# Changing a minibinder against a Pseudomonas tail fiber protein

Target, the tail fiber protein from Pseudomonas: MGIKLVSPGALAPWYTKVIPPVSRGLEGWFCFDTSLDRIGYNRASGKANARLVGVPSVFSTHARFKGGVNFLETAIAETEEFTVIVVGKSAGPLGGTGTATAVPYVGNYAGASPGLAGGLQLYHISDTTLTGQANRLNSTGDGSTSAQSQISDVAANWGIRCLRSSGSGGNQTWNLTTGVRGNQQLATKRLLASVPLRIGGTYASTFGGESDVSHVAVYSVALSDDEITVVAAAMRKRMARLGVIV

Starting binder: GRKKIEGKYEDGKFILTITDYDDNMKRIYTIDDKEKTIKIEVTDGDKTVTSTIPYTDDDDFIIEL

In silico complex, binder last:
């Protein structure tokens, strides 16, 4: 076993596993400042790589995904509780306010089907609104709801964005760059999708917007506020080395 | 940004401490070669978060400073 320390002026090799500051429930750690053949590499120890679908553009600091066209399909199954943290932004103005132009960052929502649609999704629905979704039973128990937590959020700005779902605490969306938080407090039973999480896409026929994504962390637990803040601090330091302030 | 990196061997374990003076953050990695675990303790001001990962002899890890 070996441990290498990477200085502030250097980037870690794409093929090495990392020890992030929080490892409780870690399922995915993806970095997109590499190259097309390397963006699917999952740096979380003992976890499978993602499969590349289509041909996203890769830049020095990030990858550009387009929903429904090019994205990563991870091997990560949805869990009842979870935390997803993304460093990214929309690639430009969305050009609309409906789901057709929405920009997906991470999720496995497949769109509505009659009855009990499941899944999770972190996305921009508009130039100014970030939506966190983790499907649950509705309050009467006879149907499903996306149980959305929505916050004011400038989609074209780089930022650290989090979706967390806990059993009793509901669904929370948090922009750790601006400090803006939202909380959907509905604590009904989660409705999980059976398909793995995607980065830069979802399973719905809409959500075709373009994202710029530099970093994704996925956890199978509802991390605490302190744990999320510590992960975000590490992501912020990485982005600073890439010349991006978040 | 100034960082202090310290290493010591204590009670059969290697302890790596990284102190970041720019953000008042301290990271302590305790490597237990008997149990094949790395304990990670991160202190951010007055908050401490702790987690543990297992390792194998073939693992090669990076810690980003």
């Amino acid at each position: 076993m070996g441990i290498k320390l990477v200085s502030p002026g250097a980037l870690a090799p794409w093929y090495t596993k990392v020890i992030p500051p929080v490892s409780r429930g870690l399922e995915g750690w993806f970095c997109f400042d590499t190259s097309l053949d390397r963006i699917g590499y999952n740096r979380a120890s003992g976890k499978a790589n993602a499969r590349l679908v289509g041909v996203p553009s890769v830049f020095s600091t990030h990858a550009r995904f387009k929903g429904g066209v090019n994205f990563l399909e991870t091997a990560i199954a949805e869990t009842e509780e979870f935390t997803v943290i993304v460093v990214g932004k929309s690639a430009g103005p969305l050009g609309g306010t409906g789901t057709a132009t929405a920009v997906p960052y991470v999720g496995n929502y497949a769109g509505a089907s009659p009855g009990l649609a499941g899944g999770l999704q972190l996305y921009h629905i508009s130039d100014t609104t970030l939506t966190g979704q983790a499907n649950r039973l509705n309050s009467t128990g006879d149907g499903s709801t996306s149980a959305q937590s929505q916050i004011s959020d400038v989609a074209a700005n780089w930022g650290i964005r989090c979706l967390r779902s806990s059993g009793s605490g509901g669904n929370q969306t948090w922009n750790l760059t601006t400090g803006v938080r939202g909380n959907q407090q509905l604590a009904t039973k989660r409705l999980l999708a059976s398909v793995p999480l995607r980065i830069g896409g979802t399973y719905a026929s809409t959500f075709g917007g373009e994202s710029d994504v530099s970093h994704v962390a996925v956890y199978s637990v509802a991390l605490s506020d302190d744990e999320i803040t510590v992960v975000a601090a590490a992501m912020r330091k990485r982005m600073a080395r890439l010349g991006v302030i978040v | 940004g100034r960082k202090k990196i310290e290493g010591k061997y204590e009670d059969g374990k290697f302890i790596l401490t990284i102190t970041d003076y720019d953000d008042n953050m301290k990271r302590i990695y305790t490597i237990d070669d008997k149990e094949k675990t790395i304990k990670i303790e991160v202190t951010d001001g007055d908050k401490t978060v702790t987690s543990t990962i297992p390792y194998t002899d073939d693992d090669d890890f990076i810690i980003e400073l």

None of these binders has been made or assayed, so every structure and binding effect is a computed prediction.

## I to Q at position 5, D to Y at 23, L to I at 65

The starting binder is the first template, the best design so far. Its I5 rests on target L5, D23 pairs with target K237, and L65 lies against target L5, V6 and S7. With all three replaced, the design is far less likely to bind, by the model. No reliable pose emerges, and the changes cannot be judged separately.

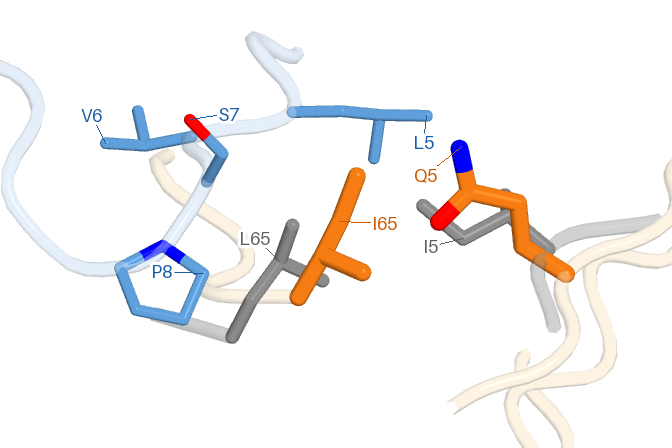
Binder changes L to I at 65 and I to Q at 5, with old side chains gray, new ones orange and target L5, V6, S7 and P8 blue. In every panel, a dashed line is a polar contact in that particular model; a bond that most other predictions lack is treated as absent in the text.

## S to T at position 51

Binder S51 hydrogen-bonds to the backbone of target S23 and touches S23 and R24. Adding a methyl group is predicted to be strongly deleterious. The model cannot place this binder with confidence. Threonine keeps the hydroxyl, so its branched shape may be the obstacle.

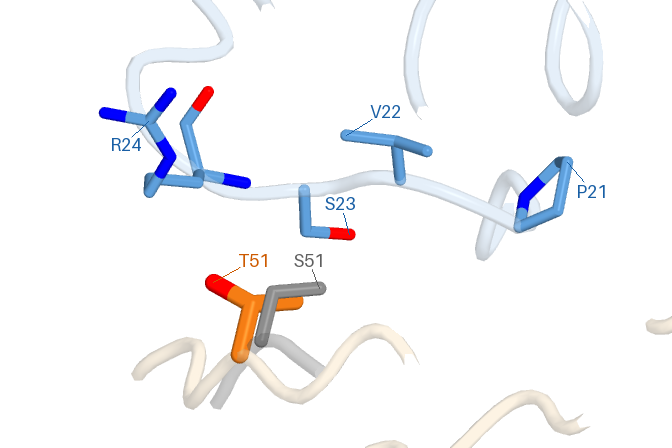
S to T at binder position 51, near target P21, V22, S23 and R24.

## Y to F at position 55

Binder Y55 leans on target M1 from a loop. Removing its hydroxyl is predicted to be neutral, and the template stays. F55 still meets M1, suggesting that the ring makes this contact.

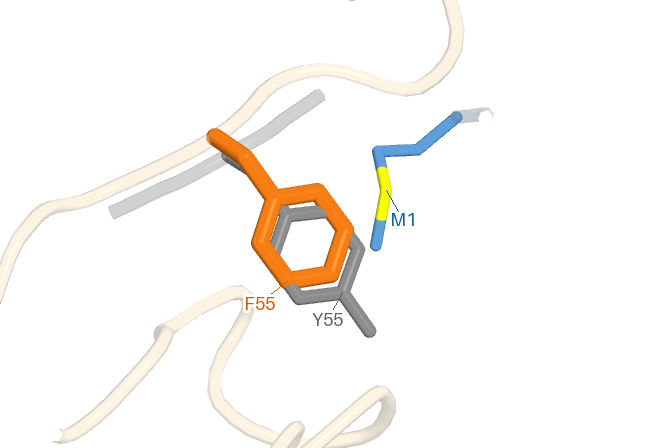
Y to F at binder position 55, beside target M1.

## D to N at position 23, I to W at 38, I to V at 63

Binder D23 forms a salt bridge with target K237, I38 grazes target M1, I3 and I19, and I63 nestles against target I3, L5 and I19. The combination ranks far lower and has no dependable pose. Bulky tryptophan may crowd the interface, though nothing isolates it.

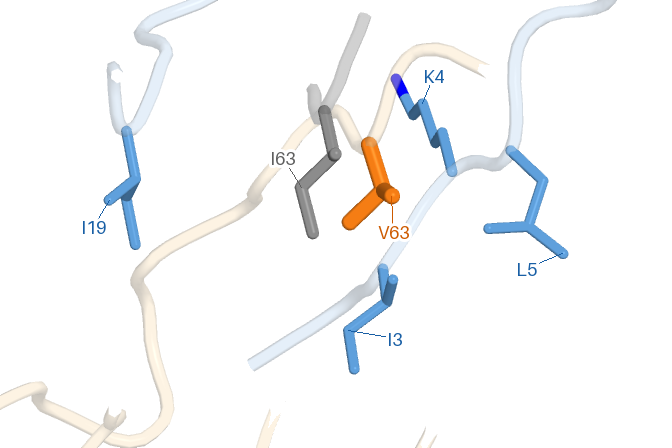
I to V at binder position 63, among target I3, K4, L5 and I19.

## S to V at position 51, T to E at 52, E to S at 64

Binder S51 bonds to target S23, T52 has no steady partner, and E64 forms salt bridges with target R238 and R241. This design is predicted to bind much worse. Its pose is uncertain, but branching at 51 and the lost charge at 64 are both plausible causes.

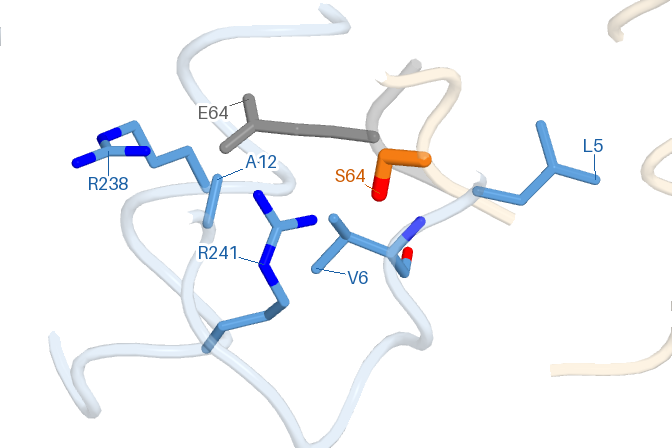
E to S at binder position 64, laid onto the template's pose near target V6, A12, R238 and R241.

## E to L at position 64

Here only binder E64, the partner of target R238 and R241, is replaced. The change is predicted to destabilize the complex. L64 touches target V6, but that nonpolar contact apparently cannot make up for the lost salt bridges.

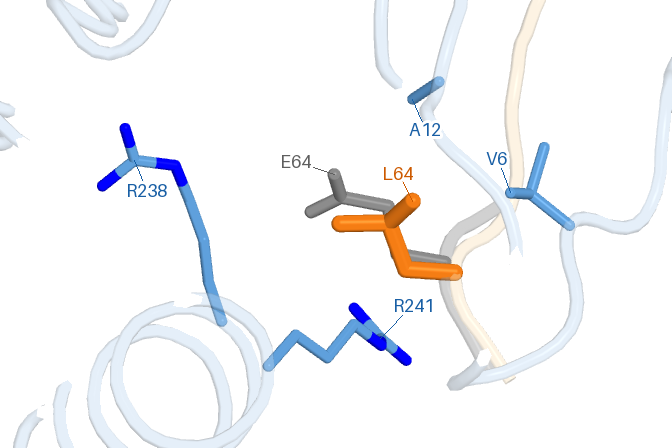
E to L at binder position 64, near target V6, A12, R238 and R241.

## I to M at position 53

Binder I53 sits against target I19. With methionine there, the design is predicted to bind far better and becomes the template. M53 still touches I19, while binder T52 gains a backbone hydrogen bond to target S23 and binder S51 leaves target R24. A flexible, unbranched side chain may let this strand settle, although such small shifts do not fully explain the gain.

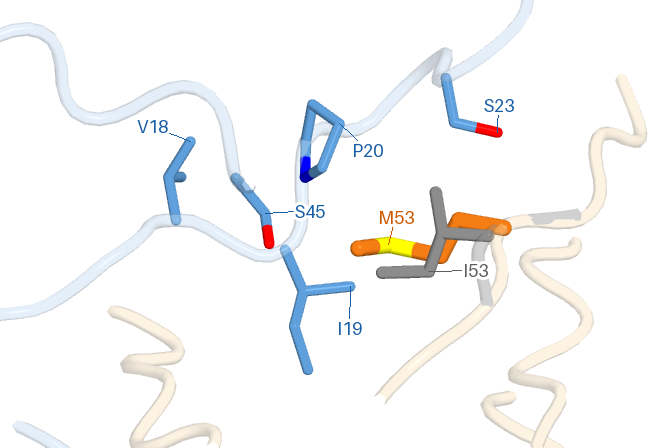
I to M at binder position 53, near target V18, I19, P20 and S23.

## M to F at position 53, Y to F at 55, D to Q at 60

Binder M53 contacts target I19, Y55 contacts target M1, and D60 bonds backbone to backbone with target K17. Together, the changes are predicted to destabilize the complex greatly.

F53 touches target I19 and S23, and F55 keeps its contact, but Q60 loses the K17 bond and binder T52 loses its bond to S23. New contacts from binder E64 and L65 apparently do not compensate. Since F55 alone was neutral earlier, suspicion falls on 53 and 60.

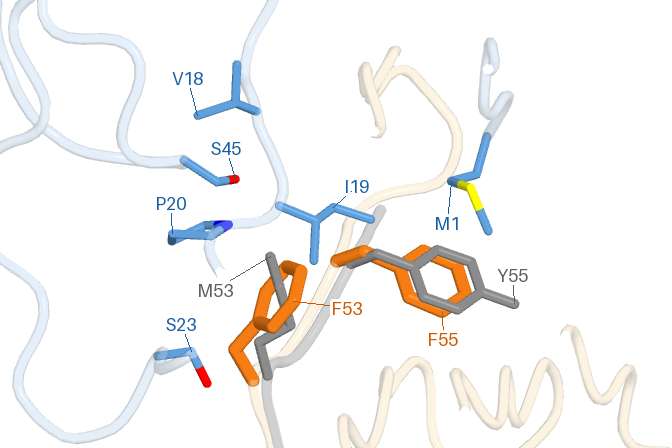
M to F at binder position 53 and Y to F at 55, near target M1, I19 and S23.

## D to Y at position 44, D to E at 60, I to T at 62

Binder D44 only brushes target T229, V230 and A233, and D60 bonds to the backbone of target K17. Binder I62 touches target K4, A12 and T16, with backbone bonds to K17 and I19. The new design ranks higher and becomes the template, carrying all three changes.

Y44 lies against target T229 and A233, and E60 keeps its backbone bond. T62 touches target V6 and hydrogen-bonds to T16, keeping the K17 bond but not the one to I19. Binder M25 and K47 also reach target A233 and T229, respectively. Fuller coverage of that helix may help, but the credit cannot be divided.

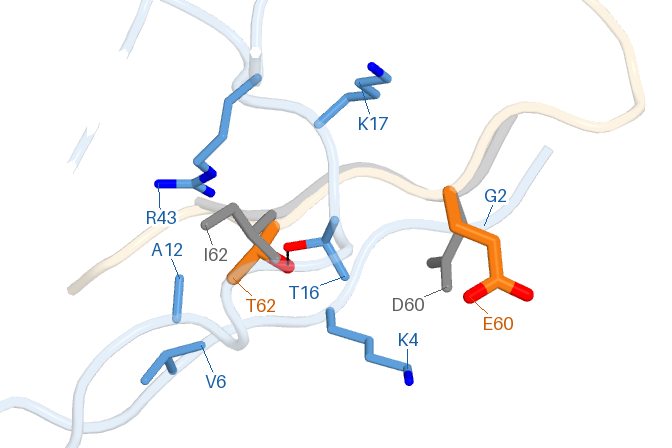
I to T at binder position 62 and D to E at 60, near target K4, V6, T16 and K17.

## T to V at position 62

Binder T62 hydrogen-bonds to target T16, and valine has a similar shape without the hydroxyl. The design ranks about level, so the template stands. V62 touches target V6, A12 and T16 and keeps the backbone bond to K17, suggesting that nonpolar contact can replace the side-chain bond.

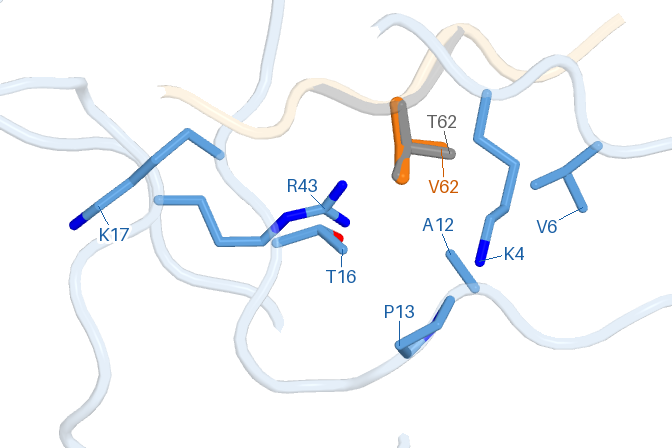
T to V at binder position 62, near target V6, A12, T16 and K17.

## M to P at position 53, Y to H at 55, I to M at 63

Binder M53 touches target I19 and S23, Y55 touches target M1, and I63 touches target I3, L5 and I19. By the model, this set makes binding far less likely. No trustworthy pose results. Proline lacks a backbone NH and often disrupts strands, making it a suspect, though an unproven one.

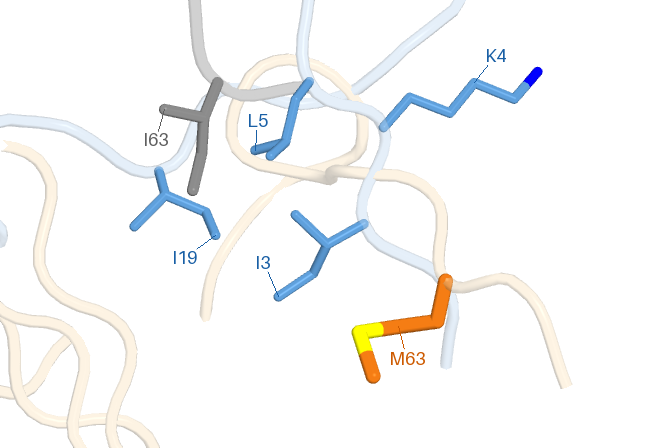
I to M at binder position 63, laid onto the template's pose among target I3, K4, L5 and I19.

## L to M at position 16

Binder L16 hardly reaches target L5. Methionine is predicted to bind about as well and is not kept. M16 and binder I5 now both meet target L5, so extra contact here seems to add little.

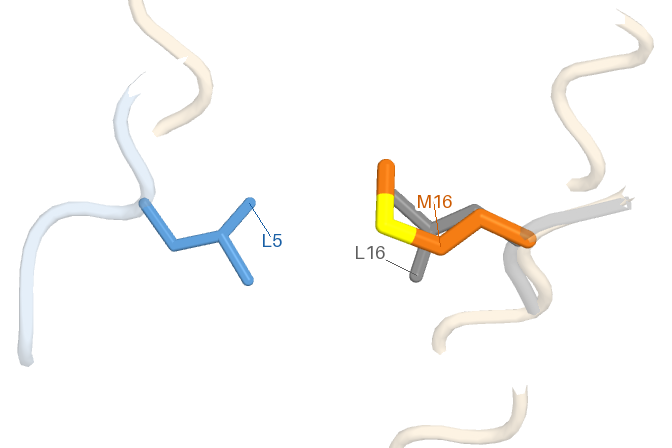
L to M at binder position 16, beside target L5.

## L to I at position 65

The binder's terminal L65 touches target L5, V6 and S7, and its backbone bonds to V6 and K237. The predicted effect of isoleucine is neutral, leaving the template unchanged. I65 gives up S7, keeps the rest and adds a backbone bond to target R241. This change alone probably does not explain the first design's poor ranking.

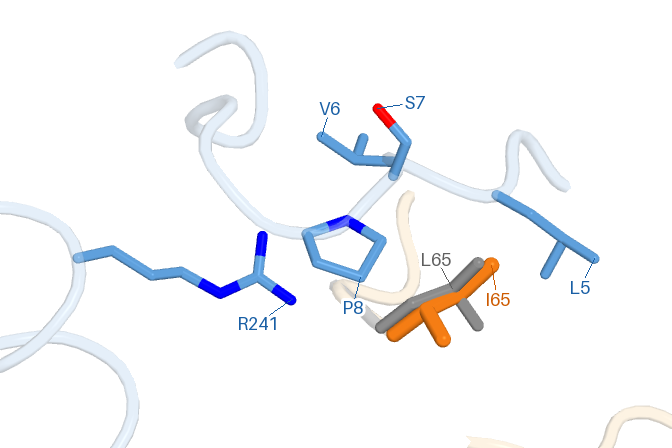
L to I at binder position 65, near target L5, V6, S7 and R241.

## Y to L at position 44

Binder Y44 covers target T229 and A233. With leucine, the design is about as likely to bind, by the model, and tyrosine stays. L44 covers the same residues, so an aromatic ring appears unnecessary.

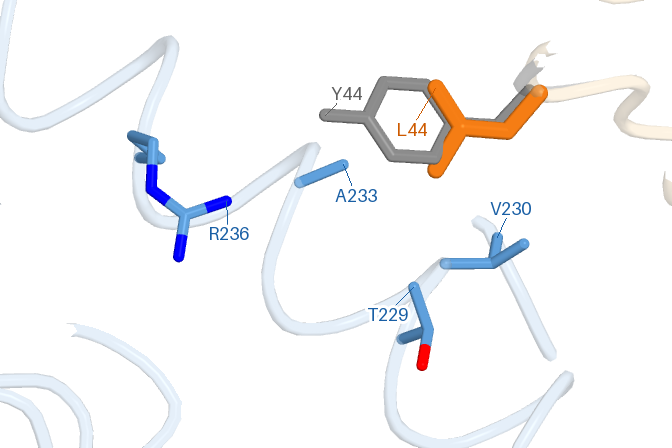
Y to L at binder position 44, near target T229, V230, A233 and R236.

## I to A at position 63

Binder I63 fits against target I3, L5 and I19 and pairs its backbone with K4 and V6. Trimming it to alanine is predicted to be neutral, and the template remains. A63 loses the side-chain contacts but keeps the backbone bonds, which may matter more. A new salt bridge from binder E60 to target K4 could also offset the loss.

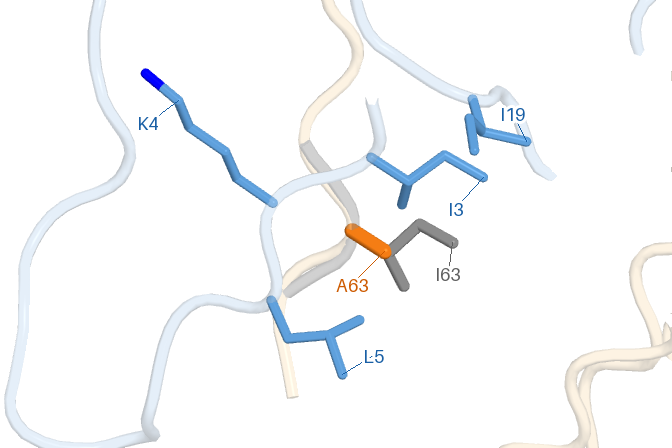
I to A at binder position 63, among target I3, K4, L5 and I19.

## L to F at position 16, D to N at 23, I to M at 63

Binder L16 skims target L5, D23 pairs with target K237, and I63 contacts target I3, L5 and I19. This design ranks alongside the template without replacing it. F16 reaches L5, N23 touches K237 without a salt bridge, and M63 preserves the old contacts. N23 and M63 thus seem tolerable here, which hints that other changes drove their earlier combinations down.

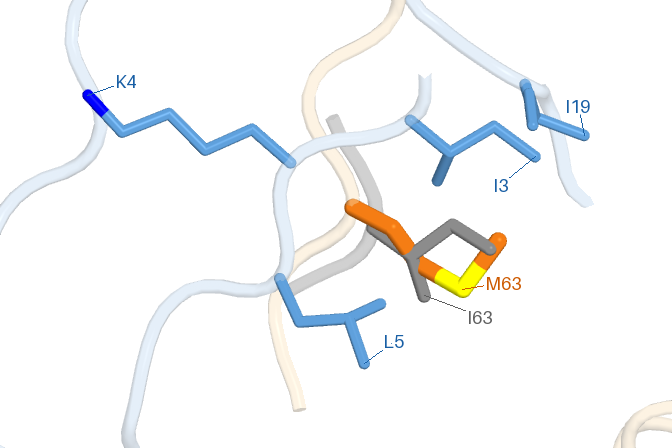
I to M at binder position 63, beside target I3, K4, L5 and I19.

## K to M at position 3, I to A at 31, V to Q at 49

Binder K3 touches target P8 and sits near the like-charged K237. Binder I31 rests on target M1 and I3, and V49 on target D226, E227 and V230. The three changes are predicted to be deleterious and are dropped. Q49 keeps its partners, but M3 leaves P8 and A31 only grazes M1. Lost nonpolar contact may outweigh any relief of charge repulsion, though no change is isolated.

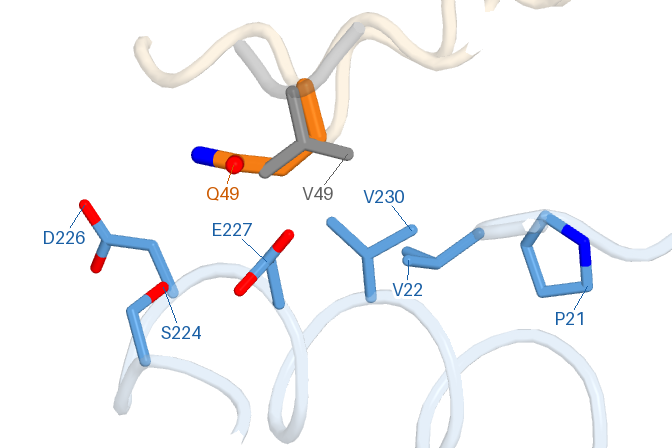
V to Q at binder position 49, near target D226, E227 and V230.

## What the predictions favor

The best design carries D to Y at position 44, I to M at 53, D to E at 60 and I to T at 62. It is predicted to bind far better than the starting binder, with a confidently modelled interface.

Best design: GRKKIEGKYEDGKFILTITDYDDNMKRIYTIDDKEKTIKIEVTYGDKTVTSTMPYTDDDEFTIEL

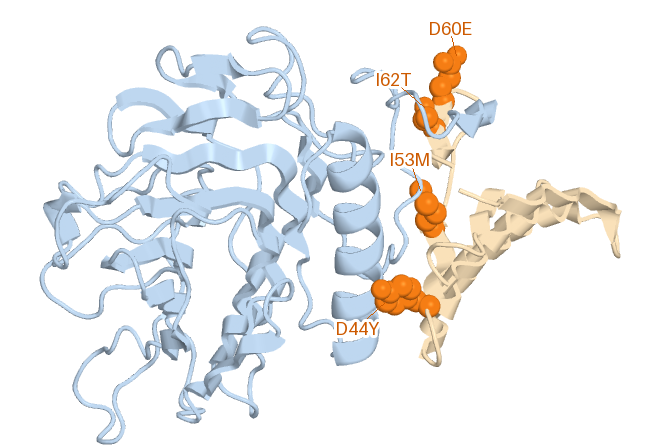
The whole complex, with the target pale blue, the binder pale orange and side chains that differ from the start as orange spheres.

The modelled interface rests on backbone pairing between binder residues 57 to 65 and target M1, G2, K4, V6 and K17. Nonpolar side chains surround target I19, including binder Y29, I40 and F61, none of which was varied.

The predictions most clearly favor methionine at binder position 53, small serine at 51 beside target S23, and glutamate at 64 facing target R238 and a neighboring R241. Other binder positions look more forgiving: tyrosine or leucine at 44, tyrosine or phenylalanine at 55, threonine or valine at 62, isoleucine or alanine at 63, and leucine or isoleucine at 65.

They argue against branching at 51 and removing the charge at 64. On weaker evidence from combined changes, they also disfavor proline or phenylalanine at 53, tryptophan at 38 and alanine at 31.